User: The target is a bacterial DUF4258 domain-containing protein.

Target sequence: MFEVIDFSVHLLLKIEILKSHDINISKEIIEDIVRFPDKIEMGYKGRQIAQKGFDETHVLRVIYETKPEKILVITVYPGRRSRYEKD

Starting minibinder: QTAFERLKELFSRFANLFEKYAKNNQAFRYAHDYIKEEIKDAEGDEAFVKILIDILKLELRRIKAFIESQ

Backbone model:
Amino acid sequence: MFEVIDFSVHLLLKIEILKSHDINISKEIIEDIVRFPDKIEMGYKGRQIAQKGFDETHVLRVIYETKPEKILVITVYPGRRSRYEKD
Amino acid sequence: QTAFERLKELFSRFANLFEKYAKNNQAFRYAHDYIKEEIKDAEGDEAFVKILIDILKLELRRIKAFIESQ
């Protein structure tokens, strides 16, 4: 089941980078995106990308793997809506 | 040197290391492909370019450590 969502050490460093640019995300925001995305894309083999709007011009893209006993969040990237919402 | 020109320079360094030493590592492949695509139309969005630069600096540190661990 998806009740156990784990975060990589690298993601914590990425959150601090985003915070320094006034993109304040939390573990709870990332979990919400994984559970209730606007869109899911397939990433590289074994990974999924959950996407959800974050502000007027940007989305957050959360890369994760589904493992037998948990969801592992690998990282998060901001992206421009114009690139990722053209469909 | 503009922020966008610096971003392209840092990406060139990362891409070279990725191609030589980390092509089969899917985490670095995703990072490589993500930044490559974002560069295509990032010029003019200086705030976003600065975000990409900081992300890329982190990815450069990570790929160098990965290479040394091989």

Advisor: All structures here are modeled, so every effect on binding is a prediction rather than a measurement.

User: In the first round, the binder's E59, which hydrogen-bonds to target H10, becomes isoleucine. Does E59I disrupt association with the target?

Advisor: Yes, association is predicted to suffer, and the parent sequence stays. No reliable bound structure emerges, but isoleucine's side chain cannot hydrogen-bond, so losing the link to target H10 is a plausible cause.

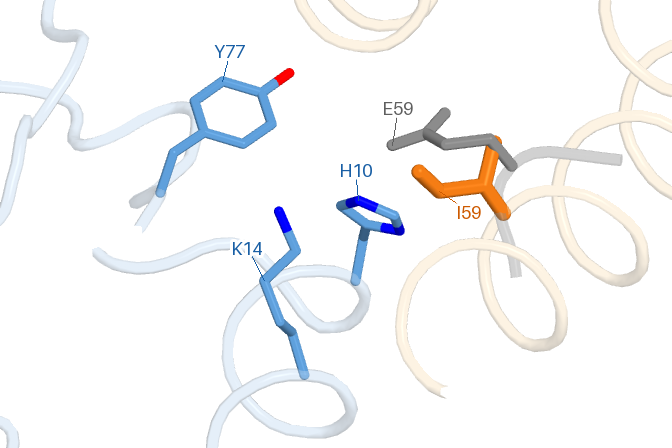
E59I, with the old side chain in gray, the new one in orange, and target H10, K14 and Y77 in blue. Throughout, dashed lines are the polar contacts of just the one model drawn; the text goes by what most predictions agree on, which may be fewer bonds.

User: Binder I55, on helix 3, rests against target Y77. How would I55V change engagement?

Advisor: It leaves predicted engagement about the same and is not kept. The shorter valine only grazes target K14, I17 and Y77, which suggests that isoleucine's packing contributes little.

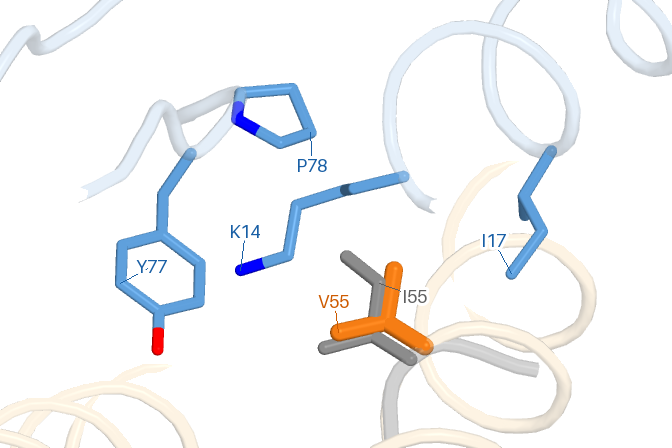
I55V beside target K14, I17, Y77 and P78.

User: Binder Y30 lies against target Y44 and I63, A42 brushes target R80, and E59 bonds to target H10. Is Y30R/A42E/E59D a downgrade from the parent sequence?

Advisor: Yes, a predicted downgrade. Its placement is too uncertain to read contacts from. Losing the aromatic ring at position 30 may matter, but the three swaps cannot be separated.

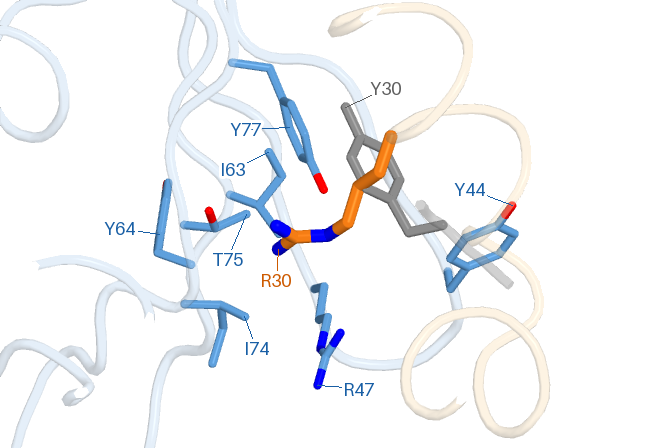
Y30R overlaid on the parent's pose, near target Y44, R47, I63 and Y77.

User: Y30E/A42W/D54T changes two of those positions again, plus binder D54, which hydrogen-bonds to target H21. Which way does binding move?

Advisor: Downward: computed binding deteriorates, again without a dependable pose. Lost ring packing, a bulky loop residue or a broken hydrogen bond could each contribute.

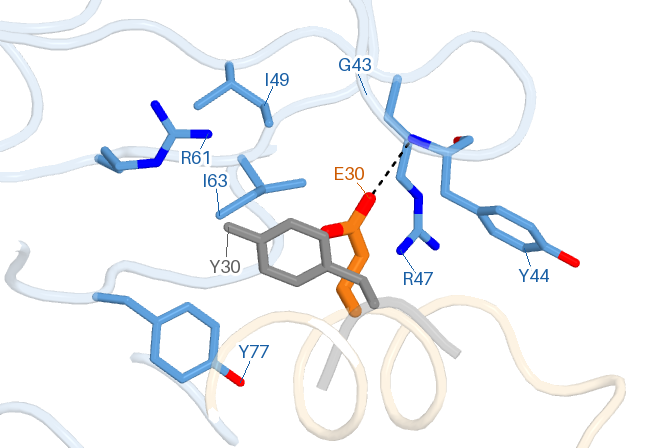
Y30E among target Y44, R47, I49 and I63.

User: If we make A42V alone, at the binder loop position that just reaches target R80, do we lose affinity?

Advisor: No, we gain a great deal of predicted affinity, and A42V enters the parent sequence. Valine settles against target R80, although binder E38 stops packing against target Y84. Arginine has a long hydrocarbon stem, which valine's extra carbons probably cover better than alanine can.

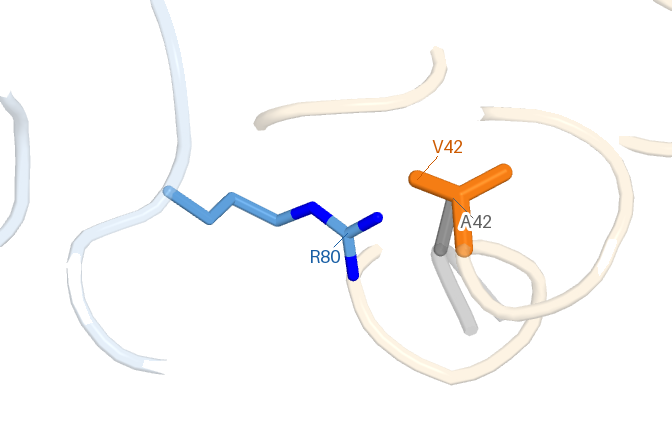
A42V next to target R80.

User: Binder A31, on helix 2, makes a backbone hydrogen bond to target Y77. Does A31E disrupt association?

Advisor: No, modeled association is promoted, and the swap is carried forward. The glutamate forms a salt bridge with target K14 and a hydrogen bond to target T75. Binder E59 gives up its own bridge to that lysine, and binder I55 trades target P78 for K14. The gain likely comes from one acid serving two polar partners.

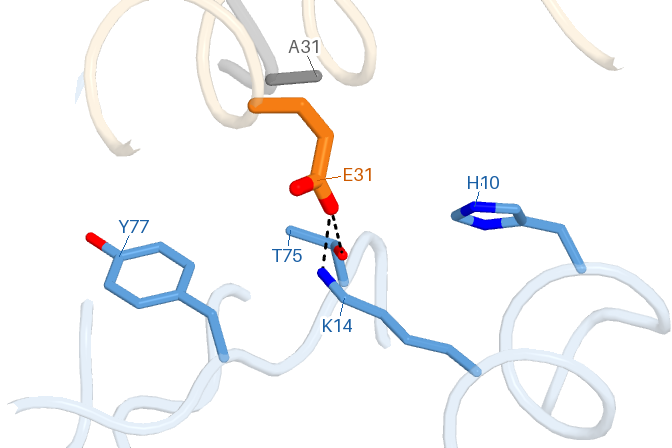
A31E with target H10, K14, T75 and Y77.

User: In the binder's loop, D41 forms salt bridges with target R80 and R83, plus a backbone hydrogen bond to R80. How would D41G change engagement?

Advisor: It is expected to weaken engagement. The backbone bond survives, and binder E38 and K40 add their own to target R80, but both of the aspartate's salt bridges go. The charge seems to matter, and glycine may also loosen the loop.

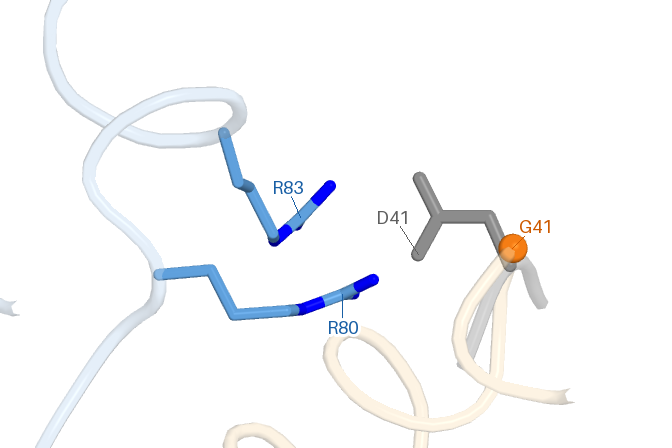
D41G facing target R80 and R83.

User: Binder Q26 leans on target R47, K40 skims target R83, and V42 sits against target R80. Should Q26D/K40E/V42A count as a downgrade?

Advisor: Yes, a large one in the predictions. D26 gains a salt bridge to target R47 and E40 stays marginal, while A42 hardly reaches target R80 and binder D41 loses its bridge there. Undoing A42V is the likeliest cause, given that swap's effect alone.

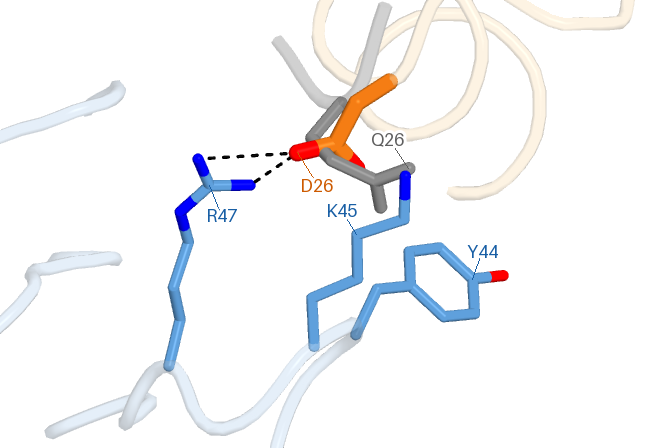
Q26D near target Y44, K45 and R47.

User: Binder I55 now contacts target K14. In which direction does I55W move binding?

Advisor: Downward: predicted binding worsens. Tryptophan spreads over target H10, L13, K14 and I17, but the binder shifts, and its Q26, R29 and Y30 lose contacts with target R47 and Y44. The ring appears too large to fit without displacing helix 2.

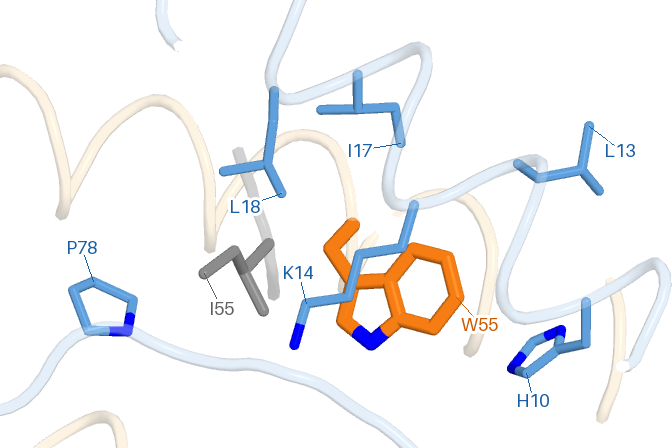
I55W among target H10, L13, K14, I17 and L18.

User: Binder E38 pairs with target R80 and R83 and hydrogen-bonds to target Y84. If we make E38A, do we lose affinity?

Advisor: Yes, predicted affinity falls sharply. Alanine makes no lasting contact, and binder D41 and V42 also lose their hold on target R80, which pairs with binder D45 instead. E38 probably positions that arginine for its neighbors.

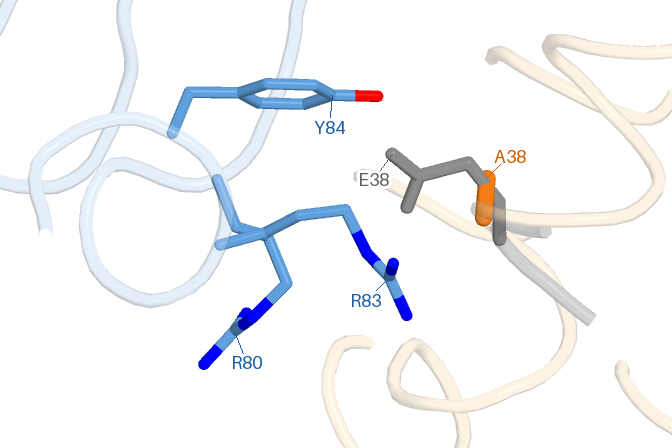
E38A opposite target R80, R83 and Y84.

User: Binder R13 and A47 have no stable target contact, while Q26 touches target R47. Does R13K/Q26D/A47R disrupt association?

Advisor: No, computed association is essentially unaffected, so the parent sequence stands. K13 stays out of the interface, D26 forms salt bridges with target K45 and R47, and the binder's new arginine bonds to the backbone of target H21. These added contacts bring no evident net benefit, perhaps because water competes for them.

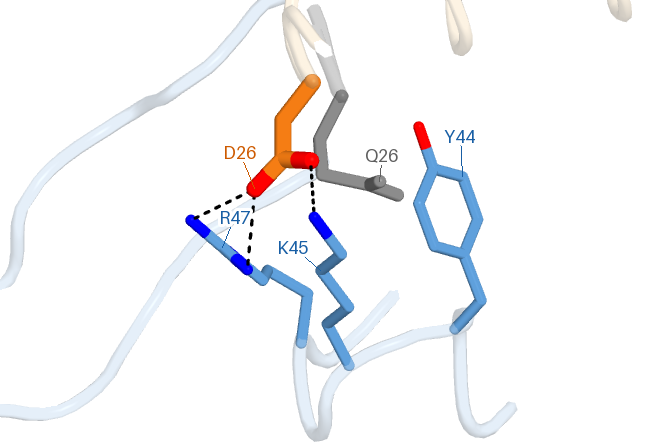
Q26D alongside target Y44, K45 and R47.

User: Binder Y34 lies on target Y77 and P78 and bonds to the latter's backbone. Binder E37 pairs with target R83, and binder R62 bonds to target H10. Is Y34R/E37Y/R62K a downgrade?

Advisor: Yes, a steep predicted downgrade. R34 hydrogen-bonds to target Y77 and Y84 but leaves P78 and sits near the positive target R61. Y37 contacts target R83 and Y84 without a salt bridge, and K62 merely rests on target H10. Charge repulsion and the lost acid are both plausible causes, though neither is isolated.

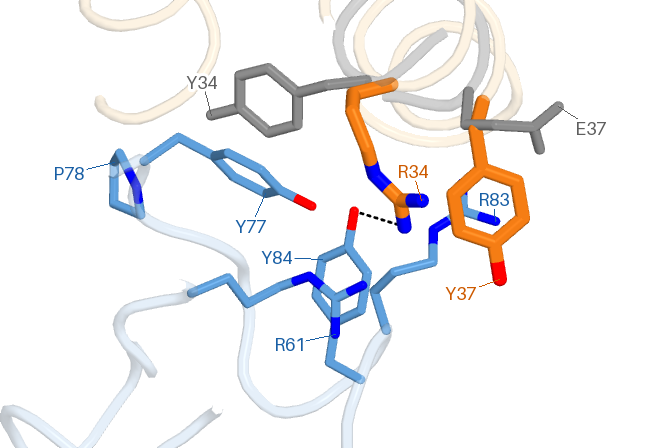
Y34R/E37Y with target R61, Y77, P78, R83 and Y84.

User: Q26S shortens the binder glutamine that rests on target R47. Does binding move up or down?

Advisor: No real change is predicted, and the swap is not adopted. Serine hydrogen-bonds to the same arginine, suggesting that this position tolerates different polar side chains.

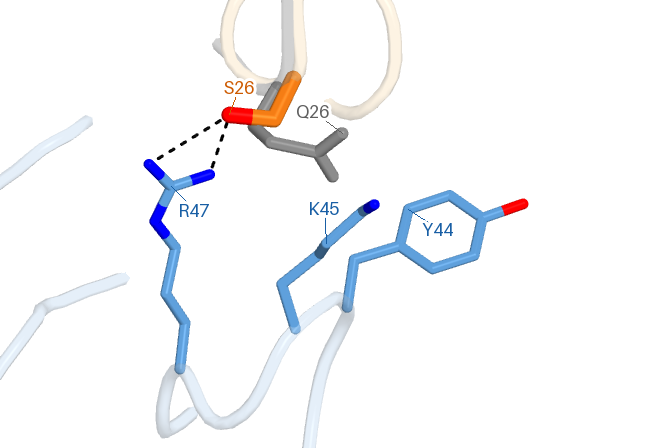
Q26S beside target Y44, K45 and R47.

User: Binder Y30 covers target G43, Y44 and I63 and bonds to the backbone of Y44. Binder D33 also bonds to target Y44, and E59 to target H10. Does Y30Q/D33E/E59D cost affinity?

Advisor: Yes, modeled affinity falls. Q30 touches only target R47, E33 finds no steady partner, and D59 keeps the bond to target H10. This points to a weaker hold around target Y44, without singling out one swap.

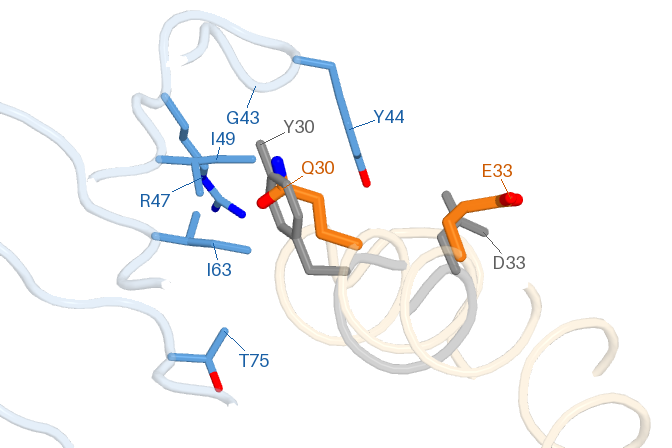
Y30Q/D33E near target G43, Y44, R47 and I63.

User: Binder Y34 meets target Y77 and P78, V42 meets target R80, and L58 nestles among target H10, L13, K14 and I17. Does Y34M/V42N/L58W disrupt association?

Advisor: Yes, severe disruption is predicted. There is no trustworthy pose to explain it, although changing three packing residues at once could spoil the fit in several places.

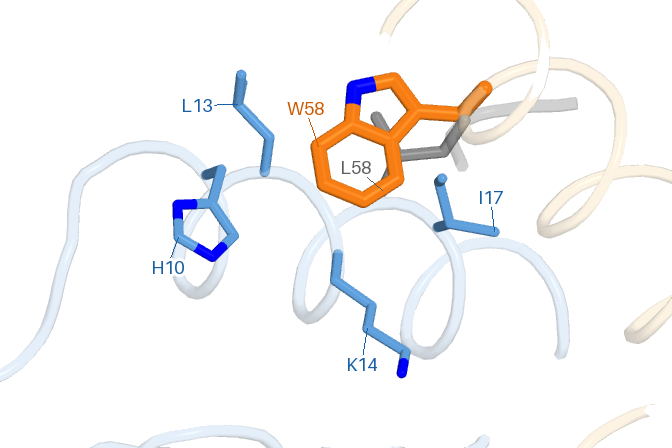
L58W with target H10, L13, K14 and I17.

User: Binder R13 and F28 make no consistent target contact, and I55 touches target K14. How would R13E/F28M/I55L change engagement?

Advisor: It greatly strengthens predicted engagement, and all three swaps join the parent sequence. E13 and M28 remain off the interface, while L55 fits against target K14, I17 and L18. Binder E38 gains a backbone bond to target R80, and binder R62 loses its hydrogen bond to target H10. Leucine branches farther from the backbone than isoleucine and may reach this hydrophobic patch better, but the other swaps could help through charge or folding.

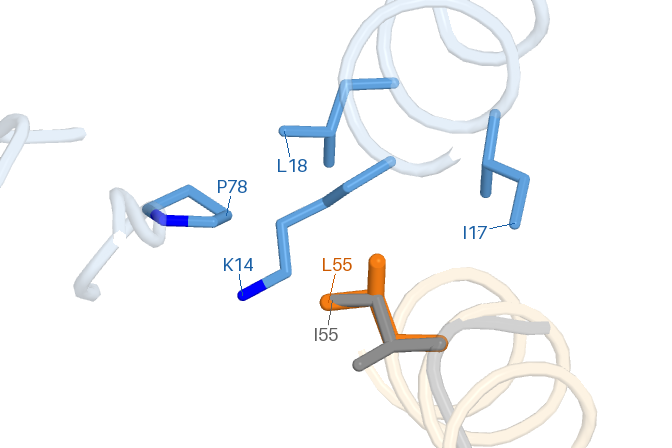
I55L beside target K14, I17, L18 and P78.

User: Binder R62 still lies against target H10. Is R62Q a downgrade?

Advisor: No, it is predicted to be a lateral move and is not kept. Glutamine rests on the same histidine, which binder E31 now touches too, so the positive charge seems dispensable.

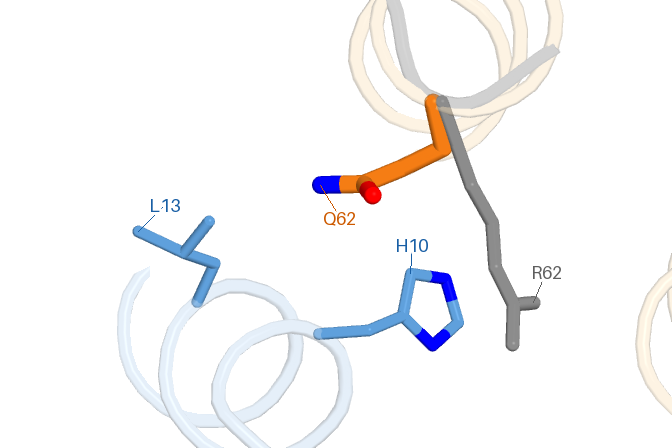
R62Q next to target H10 and L13.

User: Which design ranks best across these rounds?

Advisor: The one carrying R13E/F28M/A31E/A42V/I55L, which is predicted to bind far better than the start.

Its sequence: QTAFERLKELFSEFANLFEKYAKNNQAMRYEHDYIKEEIKDVEGDEAFVKILIDLLKLELRRIKAFIESQ

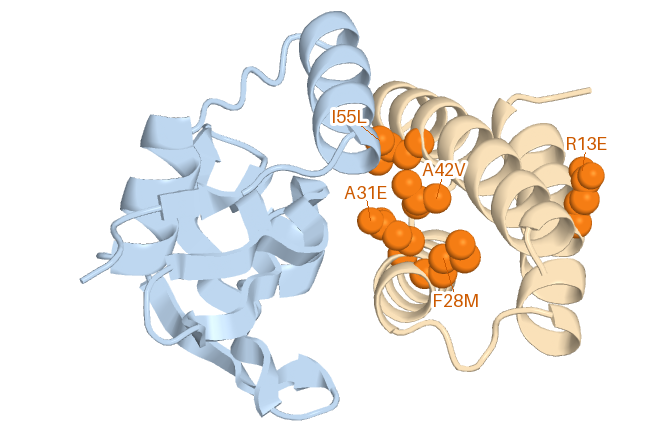
The final complex, with the target in pale blue, the binder in pale orange and side chains that differ from the start as orange spheres.

User: What does this target want from a binder?

Advisor: The predictions favor acids facing its basic residues. Binder E38 and D41 engage target R80, and binder E31 pairs with target K14, each supported by a single swap. Binder E37 adds a bridge to target R83, and position 59 appears to need a hydrogen-bonding partner for target H10.

They also favor moderately sized hydrophobic side chains: valine at binder position 42 against target R80, and leucines at 55 and 58 along the target helix bearing K14 and I17. Tyrosines at binder positions 30 and 34 combine packing with hydrogen bonds to the target backbone at Y44 and P78. The case for the leucines and tyrosines is less direct, since it rests on contacts and combined swaps.

Binder positions 26 and 62 look tolerant of other polar residues. The predictions argue against stripping acids from 38, 41 or 59, shrinking 42 back to alanine, or crowding 55 with tryptophan, and more tentatively against replacing either tyrosine or placing a positive charge near target R61.